User: The target is the circadian clock KaiB family protein from a Calditrichota bacterium.

Target sequence: MDNQKQIKYHFTLYILGLSVNSQNSLYNLKQMCELYLKDDYLMEIVDVLENPELAETEKILATPTLVIHKPGPVKRLVGDLGNWDRLIELLGIDI

Starting nanobody, numbered sequentially along the chain: QVQLVESGGGLVQAGGSLRLSCAASGNIYNFRVMGWYRQTPGSQRELVATIEYDEGGRAGNTNYVDSVKGRFTISGDNAKNTVYLQMSSLKPEDTAVYYCNLQLFLGSRRTVDFYWGQGTQVTVSS

Predicted structure:
Amino acid sequence: MDNQKQIKYHFTLYILGLSVNSQNSLYNLKQMCELYLKDDYLMEIVDVLENPELAETEKILATPTLVIHKPGPVKRLVGDLGNWDRLIELLGIDI
Amino acid sequence: QVQLVESGGGLVQAGGSLRLSCAASGNIYNFRVMGWYRQTPGSQRELVATIEYDEGGRAGNTNYVDSVKGRFTISGDNAKNTVYLQMSSLKPEDTAVYYCNLQLFLGSRRTVDFYWGQGTQVTVSS
């Protein structure tokens, strides 16, 4: 209920511990959200070391992986999210 | 409300050493990560090192970008609110503004808030 009101963007970032790649993906995602999404998003972080069952259920084969639930349809992006043009495209952000 | 205050920057000769400190204050319960990033003009901030914290103590994983491995050491004190970056064998390419970072994870929803210090300049002359 509460995550559907006034939330245009919803995504889950799957990481493997706090490796350099995981930290880079977190940094890139937070920076992009602050620059372009302000308060219109819900971000969830899943560390597969702490929740391996969630990664198996969601069929996460590599980390980091971003799963974009909103806007639909569901999309996935593998890697440290350093290519912001690709991320902006997948989220449908008007630049 | 979280505040981060860096100190320890300055001018140093190549091959020299500096120790950066970052003191965190405010509502910092549930933080999991502190670290250091650095930035040169015209570039994005880049990761330097991180240290993880758990509920029971200071023992946690550290990570370093390859360019500083073996030269820089990140550590925290027992109070869990101060982090240090010991920098040795400094090179001119280490010249940057160094920023302290703190990450608060909100447990049940697994969201994260990033907090940043004001930055401290490190200049390494050849």

Model: Every structure and binding outcome discussed here is a computational prediction, not a measurement.

User: What happens with Val33 to Glu and Phe114 to Ile in the binder?

Model: The design underperforms badly in silico, and the starting sequence remains the parent. In the parent, Val33 in CDR1 rests on target Leu18, while Phe114 in CDR3 lies against the target's helical Leu26, Tyr27 and Lys30. The variant cannot be placed reliably. Charge beside a leucine or the missing ring could be responsible.

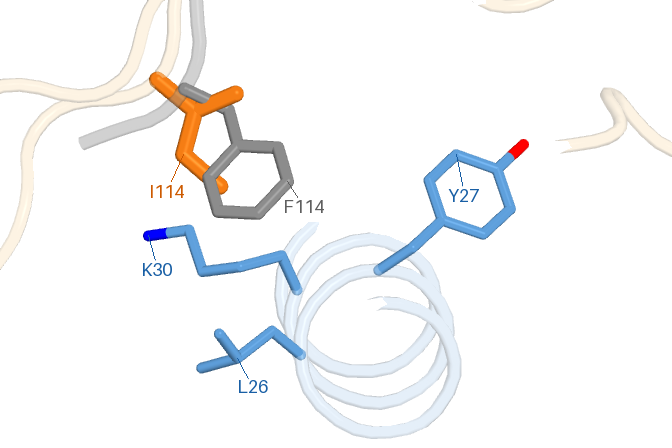
Phe114 to Ile, overlaid on the parent's pose, with the old side chain gray, the new one orange and target Leu26, Tyr27 and Lys30 blue. Here and below, any dashes link polar atoms that lie close in one sampled model; the description keeps to bonds found in a majority of the models.

User: And Phe105 to Trp with Arg109 to Ile, both in CDR3?

Model: These changes are predicted to be advantageous and enter the parent sequence. Phe105 has no consistent contact, whereas the larger Trp reaches target Leu18 and Ile45, plausibly covering hydrophobic surface. Arg109 only grazes target Leu42 and Glu44, while Ile settles against Glu44. Binder Arg32 also gains contact with target Leu18 and a salt bridge to Asp47.

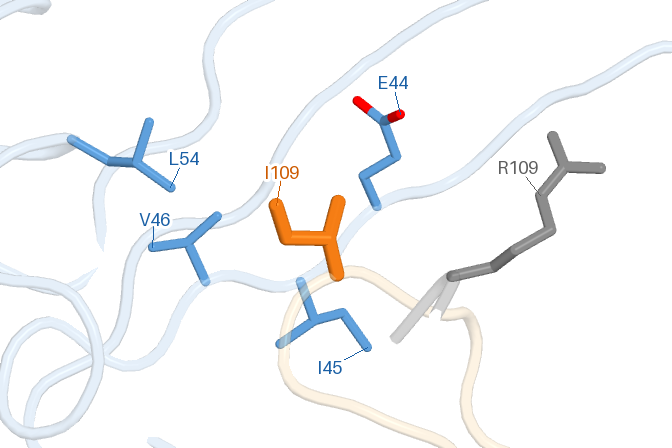
Arg109 to Ile near target Glu44, Ile45, Val46 and Leu54, with the old binder overlaid on the new pose.

User: What about returning Ile109 to Arg, along with Asp113 to Ala?

Model: The pair is predicted to be severely damaging and is dropped. Ile109 sits against target Glu44 and Asp113 brushes Lys30, but the variant has no dependable placement. Arg109 is compatible with a pose in the starting design, so its return may not be the whole explanation.

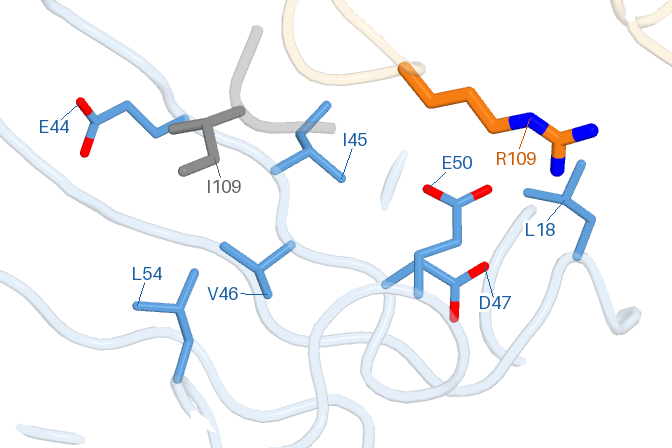
Ile109 to Arg, overlaid on the parent's pose, near target Glu44, Ile45, Val46 and Leu54.

User: How does Thr50 to Ile fare with Arg110 to Ile?

Model: It underperforms heavily in silico, so the parent stands. In CDR2, Ile50 keeps threonine's contact with target Gln23 and adds Leu18. Ile110 leans on target Ile45, which Arg110 only skims in this parent. However, binder Arg32 and Trp105 both lose Leu18, and Arg32 loses its bridge to Asp47. The new contacts may displace more useful ones.

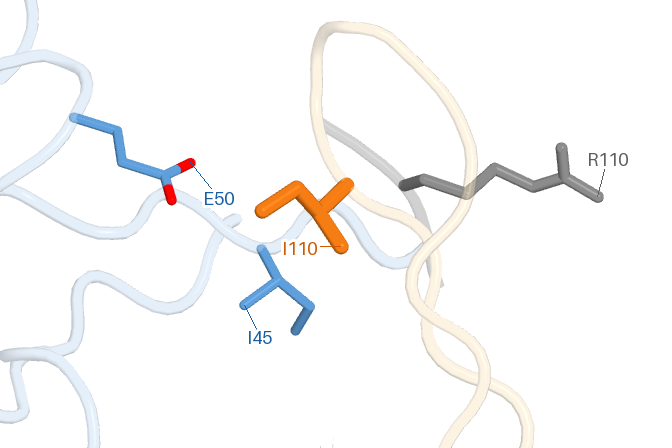
Arg110 to Ile beside target Ile45 and Glu50.

User: What of Ile109 to His with Phe114 to Gln?

Model: This design is predicted to be very damaging and is set aside. Ile109 contacts target Glu44, and Phe114 covers Leu26, Tyr27 and Lys30. With more polar replacements, no reliable arrangement emerges, perhaps because these sites favor nonpolar side chains.

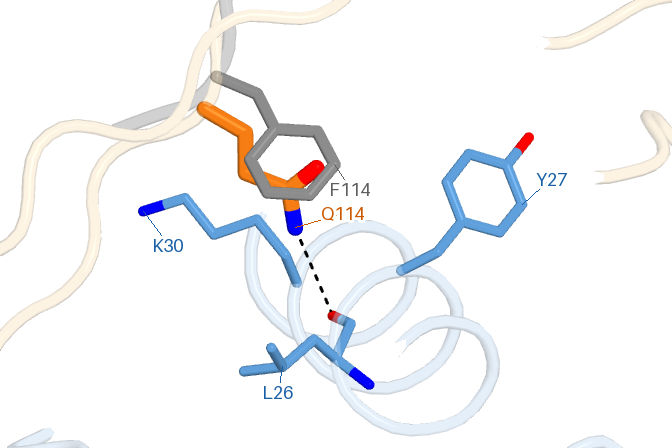
Phe114 to Gln near target Leu26, Tyr27 and Lys30.

User: And Ser108 to Ile with Arg110 to Tyr?

Model: The design outperforms the parent in silico, and both changes carry forward. Ser108 has no regular partner, and Ile108 merely brushes target Asn51. Tyr110 replaces arginine's glancing contacts with a backbone-to-backbone hydrogen bond to the target's strand at Ile45. It also lies against Ile45 and Glu50 and hydrogen bonds to Glu50. A ring with a hydroxyl plausibly suits this mixed surface, though neither change is tested alone.

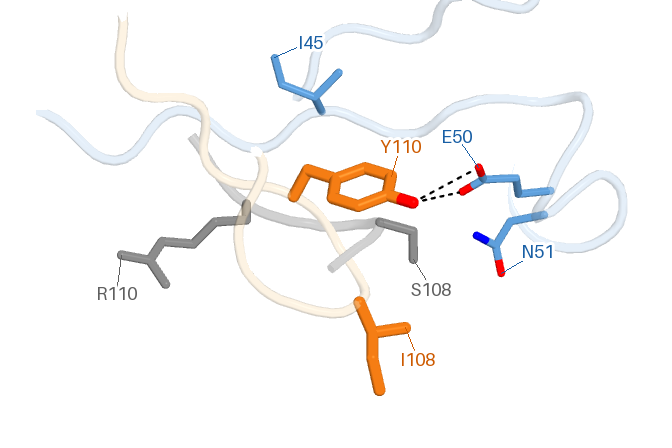
Arg110 to Tyr and Ser108 to Ile beside target Ile45, Glu50 and Asn51.

User: What do Arg32 to Phe and Gln103 to Glu do?

Model: They are predicted to be strongly damaging and are not kept. Arg32 in CDR1 touches target Leu18 and forms salt bridges with Asp47 and Glu50. Phe32 holds none of these, although binder Phe31 picks up Leu18. Glu103 preserves glutamine's hydrogen bond to target Gln23. The lost charge pairing is the visible suspect, but added negative charge could also hurt.

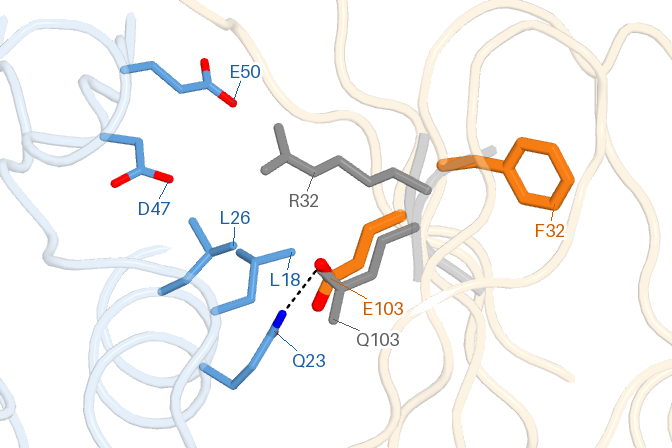
Arg32 to Phe and Gln103 to Glu near target Leu18, Gln23, Asp47 and Glu50.

User: How about Tyr29 to Asn with Asn30 to Ser?

Model: The pair is predicted to be tolerated, performing about like the parent, which is retained. Neither CDR1 position engages the target consistently before or after, which probably explains the indifference.

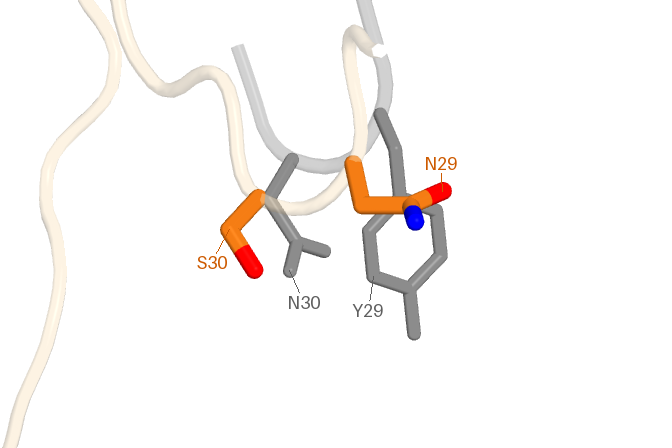
Tyr29 to Asn and Asn30 to Ser, with no target residue close enough to draw.

User: What comes of Trp105 to Met and Thr111 to Leu?

Model: The design underperforms by a wide margin in silico and is discarded. In this parent, Trp105 spans target Ile15, Leu18, Leu26 and Ile45, while Met keeps only Leu18. Position 111 just grazes target Met43 either way. Binder Val33 gains Leu18, but Arg32 loses Leu18 and Asp47, and Val112 loses Leu26. A slender methionine probably cannot fill the space as the indole does.

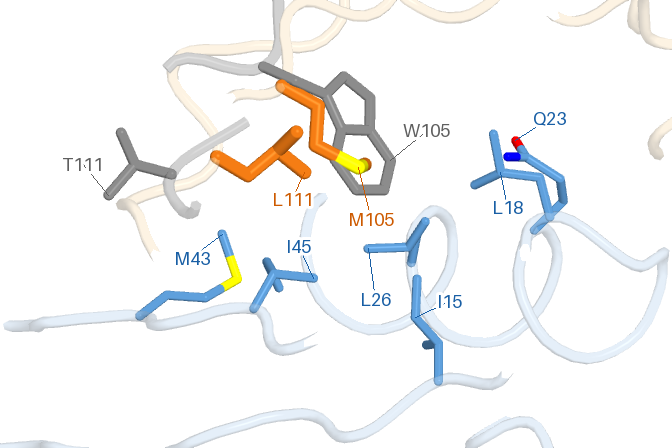
Trp105 to Met and Thr111 to Leu near target Ile15, Leu18, Leu26, Met43 and Ile45.

User: And Ile108 to Val with Val112 to His?

Model: A severely damaging effect is predicted, so neither is adopted. Ile108 scarcely meets target Asn51, whereas Val112 nestles against Leu26 and Ile45 and hydrogen bonds through its backbone to Lys30. The variant's position is uncertain, but a bulkier, polar histidine may fit poorly between those hydrophobic residues.

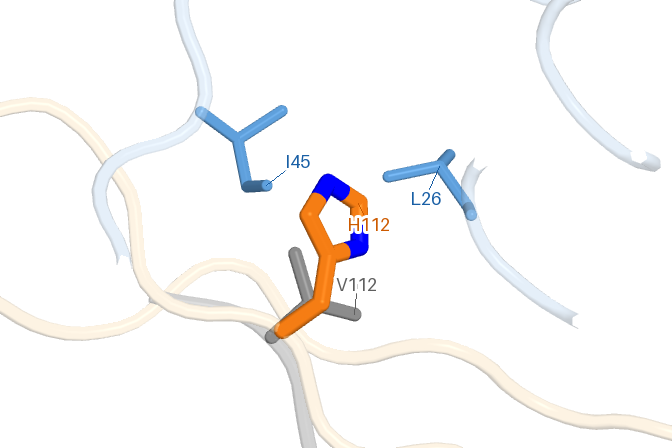
Val112 to His beside target Leu26 and Ile45.

User: How do Val33 to Ile and Phe114 to Leu compare?

Model: They underperform sharply in silico, leaving the parent in place. Val33 now lightly touches target Leu18 and Gln23, and Phe114 still covers Leu26, Tyr27 and Lys30. Both replacements are hydrophobic, yet no trustworthy pose results. Shape may therefore matter, whether through the flat ring at 114 or limited room at 33.

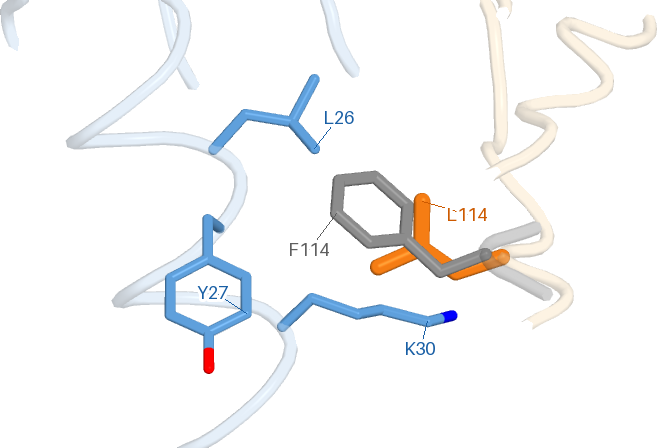
Phe114 to Leu near target Leu26, Tyr27 and Lys30.

User: What about Arg32 to Val with Ile109 to Tyr?

Model: This design underperforms in silico, plainly though not drastically, and the parent stays. Tyr109 keeps isoleucine's contacts with target Glu44 and Leu54 and adds Val46. Val32 gives up arginine's hold on target Leu18, Asp47 and Glu50, with binder Phe31 again taking up Leu18. The lost salt bridges may outweigh anything the tyrosine offers.

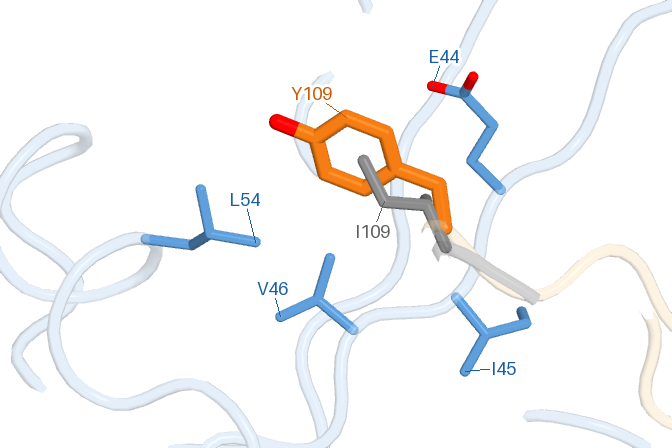
Ile109 to Tyr beside target Glu44, Ile45, Val46 and Leu54.

User: And Arg32 to Ser with Tyr110 to Asn?

Model: The combination is predicted to be highly damaging and is rejected. Ser32 loses all of arginine's contacts, and binder Phe31 meets target Leu18 instead. Asn110 keeps the backbone bond and contact with target Ile45 but no longer reaches Glu50. Both changes release Glu50, suggesting that the backbone pairing cannot make up for these losses.

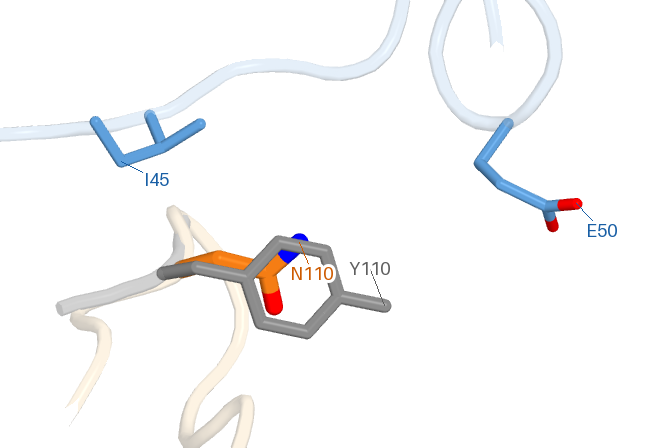
Tyr110 to Asn near target Ile45 and Glu50.

User: What happens with Val33 to Ile and Val112 to Asp?

Model: The design greatly underperforms in silico, and the parent is unchanged. Val33 skims target Leu18 and Gln23, and Val112 sits against Leu26 and Ile45, but the variant cannot be positioned with confidence. A carboxylate in that hydrophobic spot would probably be costly, although Ile33 may contribute too.

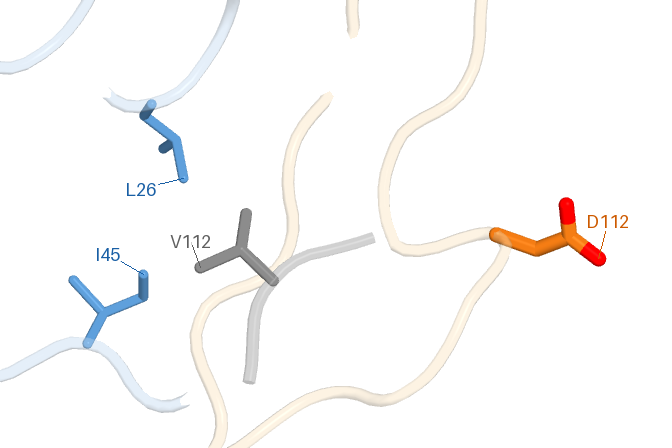
Val112 to Asp, overlaid on the parent's pose, beside target Leu26 and Ile45.

User: How about Phe31 to Leu with Leu106 to Arg?

Model: The pair is predicted to be advantageous and joins the parent sequence. Neither position 31 in CDR1 nor 106 in CDR3 contacts the target consistently before or after, and binder Val112 even loses its contact with target Leu26. The contacts do not explain this gain.

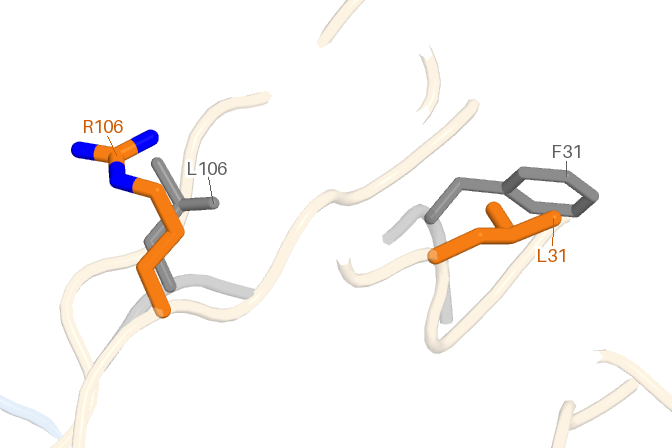
Phe31 to Leu and Leu106 to Arg, with no target residue near enough to draw.

User: And Glu52 to Met with Phe114 to Ser?

Model: These changes underperform severely in silico and are left behind. Glu52 in CDR2 rests on target Leu18, and Phe114 on Leu26, Tyr27 and Lys30. The variant finds no convincing pose. Tiny serine would probably leave that helical face uncovered, but methionine's role cannot be separated.

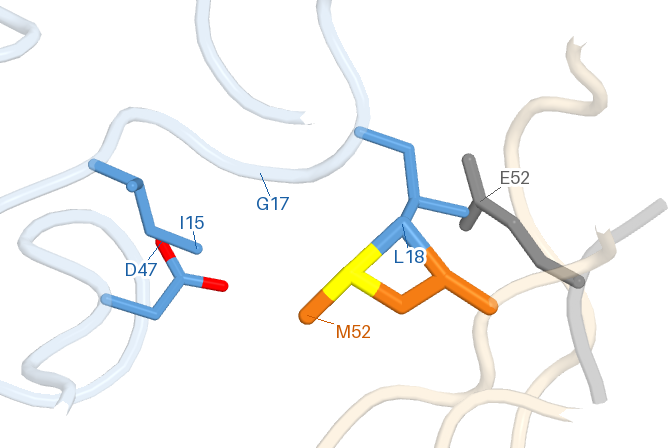
Glu52 to Met near target Ile15, Gly17, Leu18 and Asp47.

User: What of Val33 to Ser with Tyr110 to His?

Model: The predicted effect is very damaging, so the parent is kept. Val33 only brushes target Leu18 and Gln23, while Tyr110 engages Ile45 and Glu50. The variant's contacts cannot be read reliably. Histidine may be too short to replace tyrosine's hydroxyl, or Val33 may support the neighboring loops.

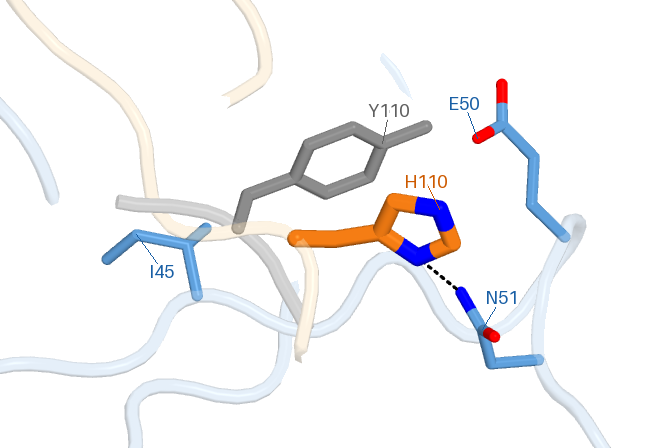
Tyr110 to His near target Ile45, Glu50 and Asn51.

User: Which design is best overall, and what does this target want?

Model: The best design carries Phe31 to Leu, Phe105 to Trp, Leu106 to Arg, Ser108 to Ile, Arg109 to Ile and Arg110 to Tyr. It far outperforms the start in silico, with a confidently modelled interface.

Final sequence: QVQLVESGGGLVQAGGSLRLSCAASGNIYNLRVMGWYRQTPGSQRELVATIEYDEGGRAGNTNYVDSVKGRFTISGDNAKNTVYLQMSSLKPEDTAVYYCNLQLWRGIIYTVDFYWGQGTQVTVSS

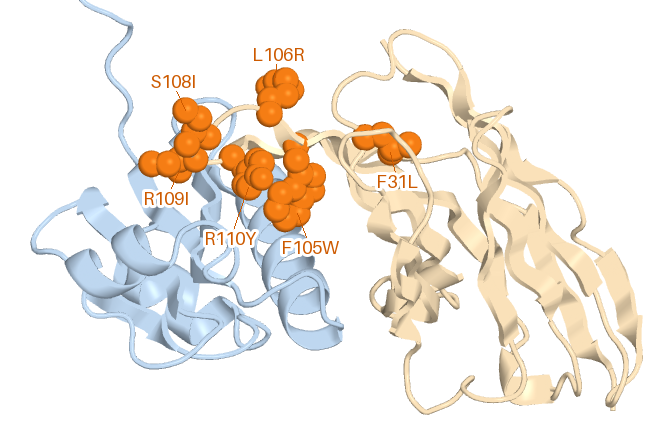
The final complex, with the target pale blue, the binder pale orange and side chains that differ from the start as orange spheres.

The predictions favor large aromatic side chains in CDR3. Trp105 covers target Ile15, Leu18, Leu26 and Ile45, and Phe114 covers Leu26, Tyr27 and Lys30. Tyr110 pairs with the backbone of target Ile45 and hydrogen bonds to Glu50. They also favor a hydrophobic residue at binder position 109, against target Glu44, Val46 and Leu54, a small nonpolar valine at 112, and a positive Arg32 facing target Asp47 and Glu50.

Around this core, binder Tyr37 and Trp116 meet target Tyr27, and binder Leu47 meets Val20. Binder Thr50 and Gln103 engage target Gln23, while binder Glu52 and Asn63 engage Leu18.

Because the changes come in pairs, individual roles remain inferences. Still, the predictions argue against removing the charge at binder position 32, giving up the large rings at 105, 110 or 114, putting polar groups at 112, or replacing Val33, despite its light contact.